# A nanobody against a Bacteroidota phage-related protein

The starting design is a 122-residue nanobody (VHH) that sits across a helical face and the N-terminus of its target, a phage-related protein from Bacteroidota. All structures and changes in binding here are computed, and none has been checked by measurement.

Target sequence: MDYKFKVEFLEPVIEFLESLDEKSREKILYNIWKSRSVNDNELFKKLDNEIWEFRTLYNKQYFRLFAFWDKSNKQDTIVISTHGIIKKTDKTPKVEIERAESLRIKYFNEKK

Starting nanobody: EVQVVESGGGLVQPGGSLRLSCAASGFSFSTSLVILGWYRQAPGNQHERVAIIFSDGYTEYPDSVKGRFTISRDNAKNTGYLQMNSLKSEDTAVYYCATEVPENWLNPVDYWGQGTQVTVSS

Structure prediction before any mutation:
Amino acid sequence: MDYKFKVEFLEPVIEFLESLDEKSREKILYNIWKSRSVNDNELFKKLDNEIWEFRTLYNKQYFRLFAFWDKSNKQDTIVISTHGIIKKTDKTPKVEIERAESLRIKYFNEKK
Amino acid sequence: EVQVVESGGGLVQPGGSLRLSCAASGFSFSTSLVILGWYRQAPGNQHERVAIIFSDGYTEYPDSVKGRFTISRDNAKNTGYLQMNSLKSEDTAVYYCATEVPENWLNPVDYWGQGTQVTVSS
């Protein structure tokens, strides 16, 4: 199916999703896949500099999967998701944005 | 065994209407977060998505068909529909139903029908 971007998950995202109950995992994945077609800040939102977040509210929990764009391939635009959290406060912790940025730098260094 | 089967194609005059159906089996629209899309391919062209519908009812259409085509789904019948109005000769194509089942895998799995021919000719 034709989408605005492809999504790839780094290992910490896979581990995070596997730690969740099936319904929460399904809702998060559904929203991620919907964001490939729907431009909605409630699904996929830019945070700071190069870091974006996939967003899901399910069963009164706020899920956040951090991500960044890989536009280095002219054939495909890819969003790489770095890791996930269940948000416990109203604000996204700066440490999580910094972790995502570190994973982004590592990702591009390993592509060289 | 997961299958999707299109029906309702045929020959129609310009300005006419057709309703395509997409019958699914091997999974349930009611219990799965299924994404349903209609695609078309004319000879010499790439596939073009003409409609998509999500399990929450959200829909999108490209400008080429917006206002003329309507996608819908009946979860109880496990069936999707494409109502095509005000048909033009450029709508002539093979139309495919595709479903994407997100909960099976970390990456979505697509299931495609065999296609149904729509011909718009005077």
């Amino acid at each position: 199916m034709d989408y605005k971007f492809k999504v790839e998950f780094l290992e910490p995202v896979i581990e995070f999703l596997e730690s969740l109950d099936e319904k929460s995992r399904e809702k998060i994945l559904y929203n991620i896949w919907k964001s490939r077609s729907v431009n909605d800040n409630e699904l996929f939102k830019k945070l700071d500099n190069e870091i974006w977040e996939f967003r899901t509210l399910y069963n009164k929990q706020y899920f956040r999967l951090f991500a960044f764009w890989d536009k280095s391939n002219k054939q495909d635009t890819i969003v790489i998701s770095t890791h996930g959290i269940i948000k416990k406060t109203d604000k996204t912790p700066k440490v999580e944005i910094e972790r995502a940025e570190s994973l982004r730098i590592k990702y591009f260094n390993e592509k060289k | 065994e997961v299958q999707v089967v299109e029906s309702g194609g045929g020959l129609v005059q310009p300005g006419g209407s057709l309703r395509l159906s997409c019958a699914a089996s091997g999974f349930s629209f009611s219990t799965s977060l299924v994404i349903l899309g209609w695609y078309r391919q004319a000879p010499g062209n790439q596939h073009e998505r003409v409609a998509i519908i999500f399990s929450d009812g959200y829909t999108e259409y490209p400008d080429s068909v917006k206002g003329r085509f309507t996608i819908s789904r009946d979860n109880a019948k496990n069936t999707g529909y494409l109502q095509m109005n005000s048909l033009k000769s450029e709508d002539t194509a093979v139309y495919y139903c595709a479903t994407e089942v997100p909960e099976n895998w970390l990456n979505p799995v697509d299931y495609w029908g065999q296609g149904t021919q729509v011909t718009v000719s005077s």

Numbering is sequential along each chain, with no antibody scheme, and residues belong to the binder unless marked as the target's.

In CDR1, L33 lies against target E26 and Y30. In CDR2, F54 and Y58 together cover target Y30, K34 and V38. CDR3 places L106 on target I14 and P108 on target W33, while E100 hydrogen-bonds to target Y3 and forms a salt bridge with target R36. D110 hydrogen-bonds to the backbone of target M1, and framework residues Y39 and R49 to that of target D2.

Each trial makes one or more replacements in the template, meaning the best design so far, and is judged against it.

## The target's N-terminus and the helix around its Y30

Trial 1 examines D110W, and the predicted result is a loss of binding relative to the template. Aspartate rests against target M1 and bonds to its backbone. Tryptophan is much larger and has no side-chain hydrogen-bond acceptor, which may be why the variant cannot be placed reliably.

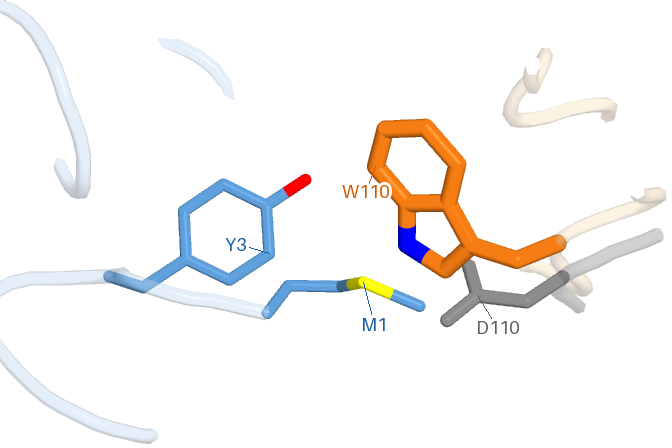
D110W beside target M1 and Y3, with the old side chain gray, the new one orange and target residues blue. Each close-up shows one of several predicted models, with close polar atoms joined by dashes; the description keeps to bonds found in a majority of the models.

In trial 2, predicted binding by D56Y trails the template's by a wide margin. D56 only grazes target Y30 and K34, yet the variant has no dependable binding position. Added bulk, or the loss of a negative charge near the lysine, could be responsible.

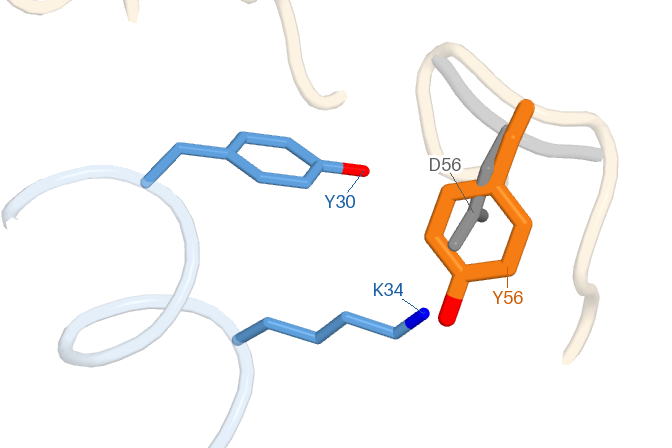
D56Y laid onto the earlier design's pose, near target Y30 and K34.

When it comes to I35T, in trial 3, modelled binding gets better. In CDR1, isoleucine brushes target M1, Y3 and W33, and the smaller, more polar threonine brushes target M1 and Y30. E100 also stops packing against target M1, so the contacts do not explain the gain. I35T joins the template.

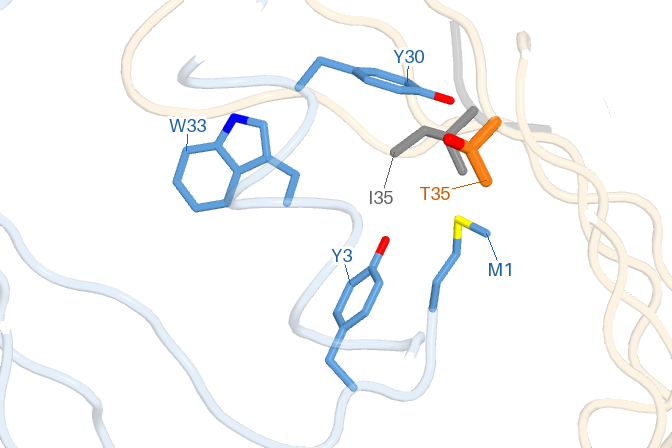
I35T among target M1, Y3, Y30 and W33.

With F54R, in trial 4, the interface is predicted to bind far worse. Phenylalanine lies against target Y30, K34 and V38, whereas the arginine variant finds no convincing fit. Trading a nonpolar ring for a positive charge beside a lysine probably suits this patch poorly.

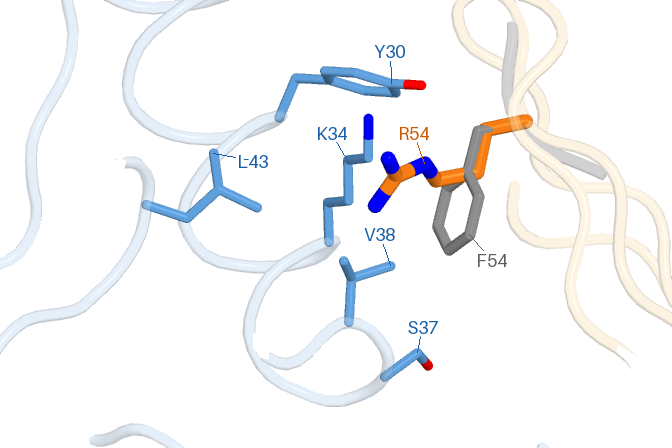
F54R laid onto the earlier pose, with target Y30, K34, S37 and V38.

## Across the CDR loops

The S55N/Y58W/T99E variant of trial 5 loses predicted affinity. N55 keeps serine's packing and backbone hydrogen bond to target Y30, but not its side-chain bond. W58 merely skims target K34, where tyrosine covers both that lysine and target V38, and E99 gives up threonine's faint contact with target M1. Any of these could contribute.

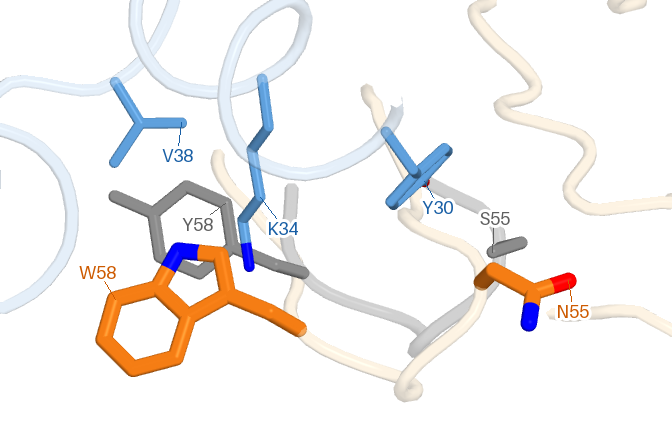
Y58W and S55N beside target Y30, K34 and V38.

Trial 6, Y58R/T99A/E100D, is expected to be highly detrimental to binding. It alters the ring on target K34 and V38, a light contact with target M1, and the acid bonded to target Y3 and R36. No trustworthy complex emerges. Repulsion between R58 and target K34 is conceivable, but the effects cannot be separated.

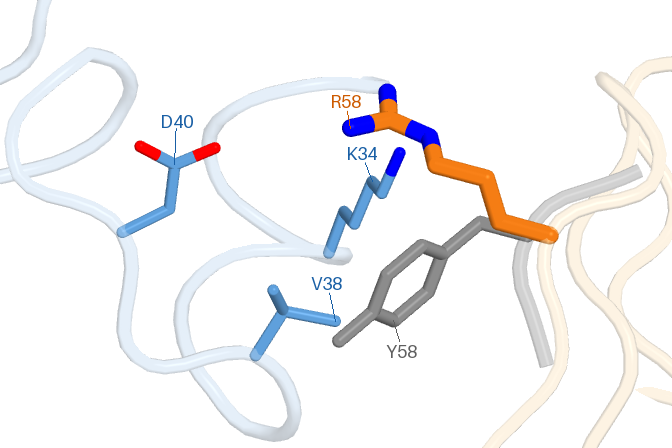
Y58R laid onto the earlier pose, near target K34, V38 and D40.

Trial 7 examines L33M/F54L/D110W, and the computed result is a large loss. The original side chains meet target E26, Y30, K34, V38 and M1, and the variant's placement is uncertain. D110W is already unfavorable alone, and reshaping the packing around target Y30 may add to the cost.

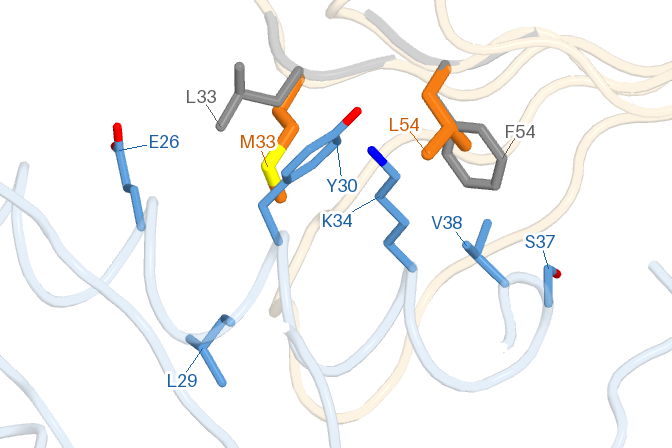
F54L and L33M laid onto the earlier pose, with target E26, Y30, K34 and V38.

In trial 8, predicted binding by F54S/E100Y/W105I falls far behind the template's. Gone are the ring on target Y30, the acid paired with target R36, and the tryptophan spanning target L17, E18, R25 and L29. The new contacts cannot be modelled confidently, and no single replacement can be blamed.

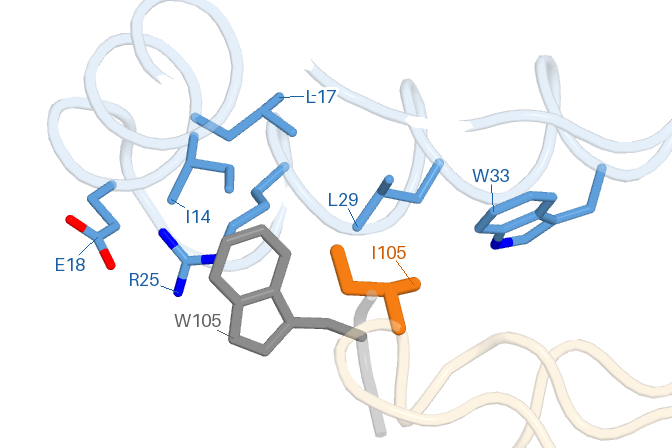
W105I laid onto the earlier pose, facing target L17, E18, R25 and L29.

## CDR3 and its neighbors

The P108F variant of trial 9 roughly keeps its predicted affinity. Phenylalanine rests on target W33 as proline does, while framework W112 loses its packing on target M1. The larger ring brings no evident advantage, and the template keeps proline.

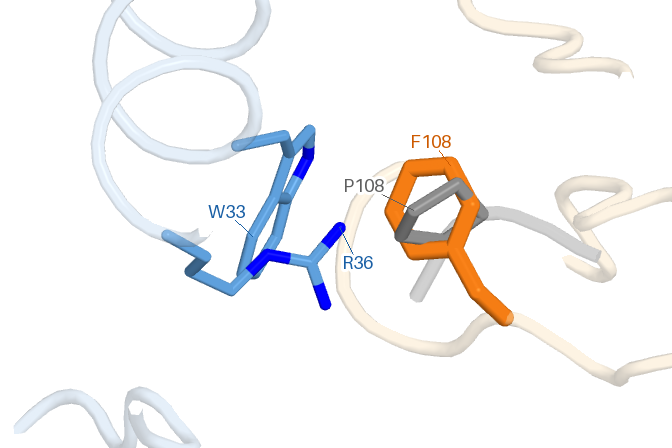
P108F beside target W33 and R36.

Trial 10, S32P/N104D/W105Y, is expected to benefit binding. P32 settles against target E26 and D104 grazes target W33, where neither predecessor has a steady contact. Y105 keeps tryptophan's partners and adds target F9 and I14, suggesting that the narrower ring fits this partly hydrophobic surface well.

Elsewhere, L33 gains target L29, and D56 trades a salt bridge to target K34 for packing and a hydrogen bond with target Y30. S55 loses its backbone bond to that tyrosine, and L106 leaves target F9. The credit belongs to the set, and all three replacements enter the template.

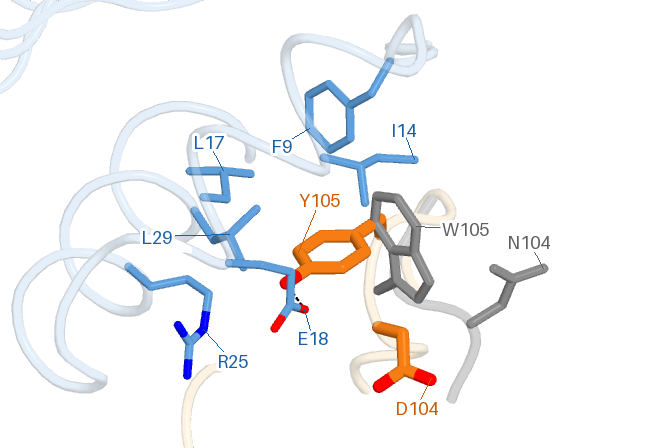
W105Y and N104D, with the old binder laid onto the new pose, near target F9, I14, L17, E18, R25 and L29.

Trial 11 examines P108F on this template, and the predicted result is a large loss. Either residue still meets target W33, and L106 gains target I14. However, Y105 leaves target F9, and N107 loses both its packing on target K6 and its bond to the backbone of target V7. Set beside trial 9, this suggests that proline's value depends on the surrounding loop.

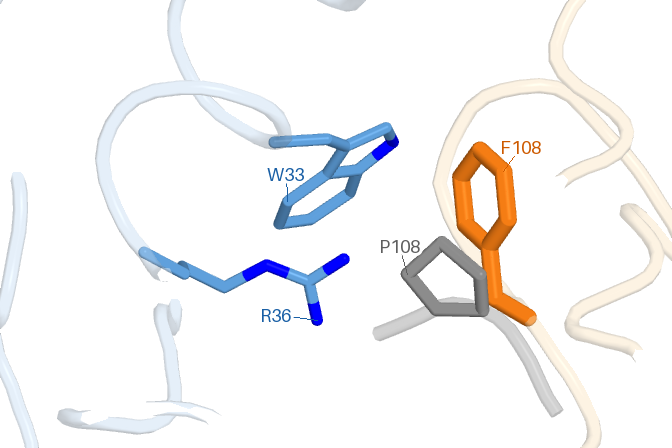
P108F with target W33 and R36.

In trial 12, modelled binding by D110F lags far behind the template's. Phenylalanine lies against target M1 and Y3, but aspartate's bond to the target M1 backbone disappears, as does the bond from framework H47 to target D2. As with tryptophan, aromatic bulk seems a poor substitute for polar bonding here.

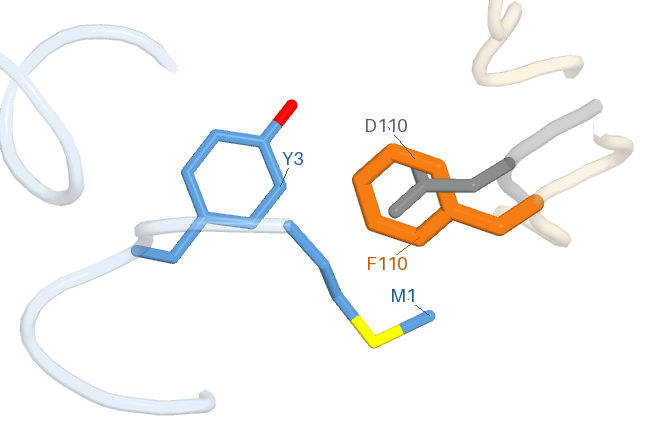
D110F beside target M1 and Y3.

## The helical face and its rim

As for L33Y/S55T/Y105W, in trial 13, predicted binding gets much worse. Position 33 keeps target Y30 but exchanges target L29 for E26, and T55 presses closer to target Y30 than serine does. W105 lacks tyrosine's contacts with target F9 and I14, which L106 picks up. D56 regains its salt bridge to target K34, but P32, H47 and N107 lose interactions with target E26, D2 and K6, respectively. This fits a preference for Y105 without isolating it.

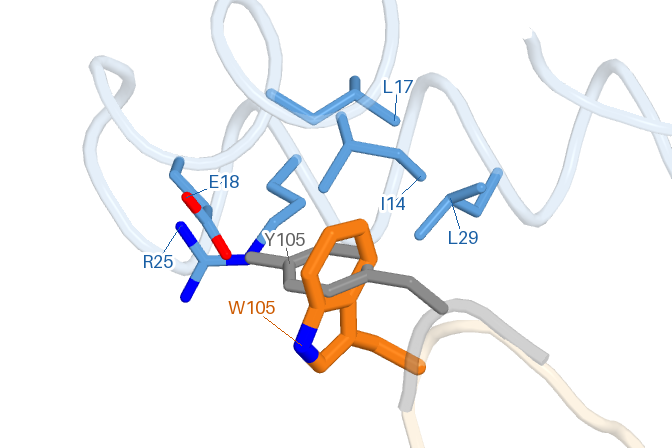
Y105W, with the old binder laid onto the new pose, near target I14, L17, E18, R25 and L29.

With T31S/E60Y/E103D, in trial 14, the interface is computed to bind far worse. T31 and E103 have no lasting target contact, and E60 only skims target V38, yet the variant has no reliable placement. The contacts leave this result unexplained.

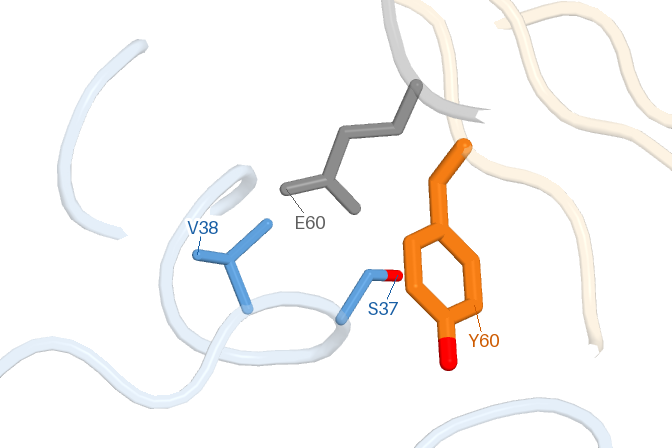
E60Y near target S37 and V38.

The F54Y/E100M/D110E variant of trial 15 loses much of its predicted affinity. It adds a hydroxyl to the ring on target Y30, K34 and V38, removes the carboxylate bonded to target Y3 and R36, and lengthens the acid at target M1. Losing the salt bridge is a plausible cause, but the modelled complex is uncertain and the effects are entangled.

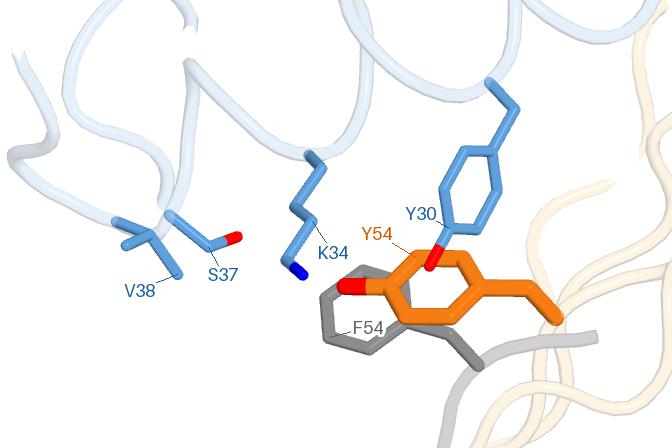
F54Y beside target Y30, K34, S37 and V38.

Trial 16, F54D, is expected to be strongly detrimental. Aspartate touches and hydrogen-bonds to target Y30 but gives up phenylalanine's packing on target K34 and V38. Since either charge fares badly here, broad nonpolar coverage is probably what matters.

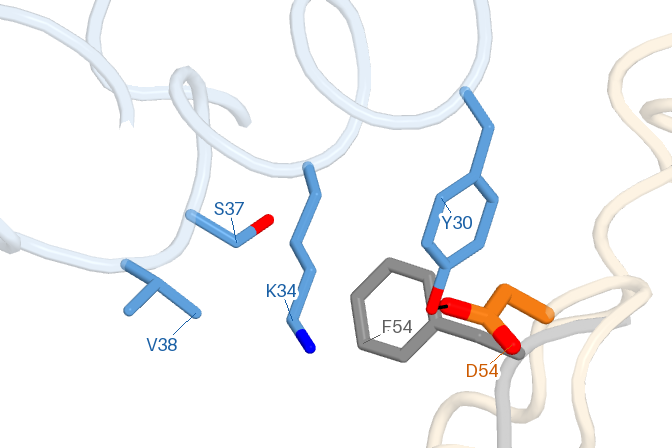
F54D beside target Y30, K34, S37 and V38.

## CDR3 around target M1, Y3 and R36

Trial 17 examines T99Q, and the computed result is a large loss. Both side chains make only glancing contact with target M1, so the contacts offer no explanation. A longer side chain might disturb the base of CDR3.

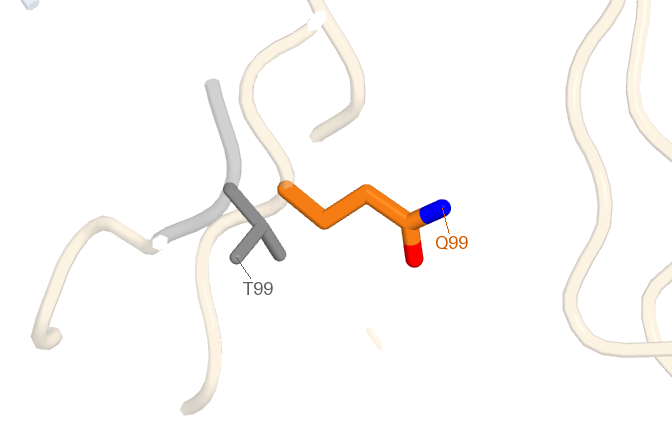
T99Q, with no target residue close enough to be drawn.

In trial 18, predicted binding by E100D surpasses the template's. Aspartate keeps glutamate's packing and hydrogen bond with target Y3 and its salt bridge to target R36, and adds packing on target M1. T35 also settles on target M1, E60 meets target V38, and N107 bonds to target R36. The shorter acid may allow a closer fit, and it enters the template. Its presence in trial 6 shows that an unfavorable combination need not rule out a replacement.

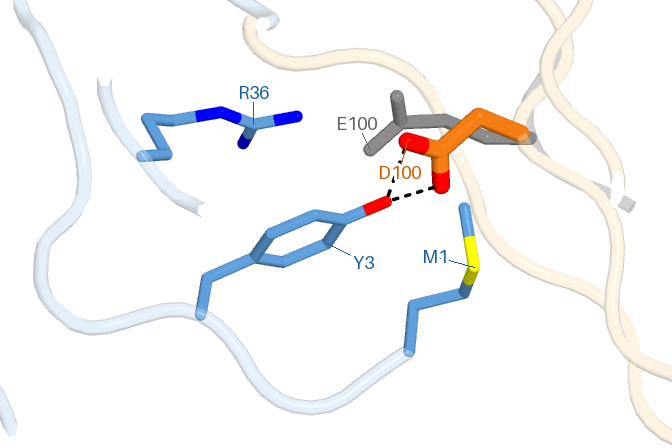
E100D among target M1, Y3 and R36.

When it comes to D100E/P102A/P108F, in trial 19, modelled binding gets much worse. E100 keeps the bridge to target R36 but leaves target M1 and Y3 to bond with target W33. A102 grazes that tryptophan, where P102 has no steady contact, and F108 rests on it as P108 does. L106 gains target F9 and I14, while H47 loses target D2 and N107 loses its packing on target K6. The loss agrees with trials 11 and 18, though the share of P102A is unknown.

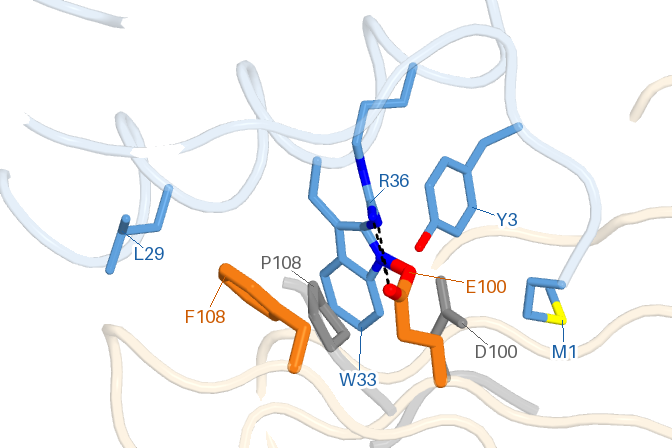
D100E and P108F near target M1, Y3, W33 and R36.

## The whole interface

The best design comes from trial 18 and carries S32P/I35T/E100D/N104D/W105Y. It is predicted to bind far better than the start, and its interface is modelled with confidence.

Final nanobody: EVQVVESGGGLVQPGGSLRLSCAASGFSFSTPLVTLGWYRQAPGNQHERVAIIFSDGYTEYPDSVKGRFTISRDNAKNTGYLQMNSLKSEDTAVYYCATDVPEDYLNPVDYWGQGTQVTVSS

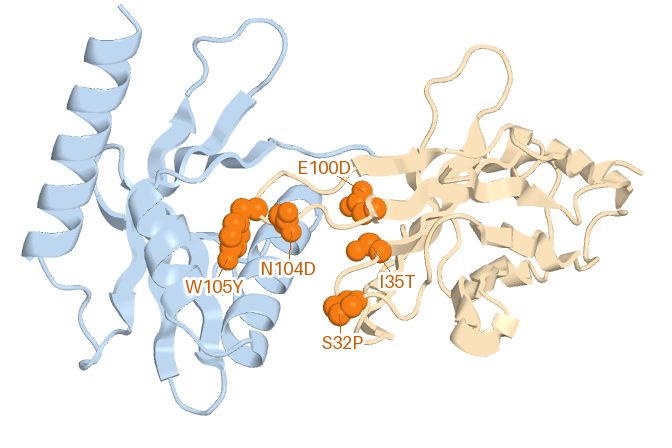
The final complex, with the target pale blue, the binder pale orange and side chains that differ from the start as orange spheres.

Around the target's N-terminus, the predictions favor short polar side chains: D100 for target Y3 and R36, D110 for the backbone of target M1, and T35 alongside. Framework Y39 and H47 add hydrogen bonds to target D2.

On the helical face, they favor nonpolar and aromatic coverage, with L33 on target L29 and Y30, F54 across target Y30, K34 and V38, and Y58 on target K34, edged by D56 bonding to target Y30. Y105, favored together with P32 and D104, spans the surface between target F9 and L29, while N107 holds the backbone of target V7 and P108 rests on target W33.

The predictions argue against a charge at binder position 54, aromatic bulk at 56 or 110, glutamine at 99, and phenylalanine at 108 once P32, D104 and Y105 are in place.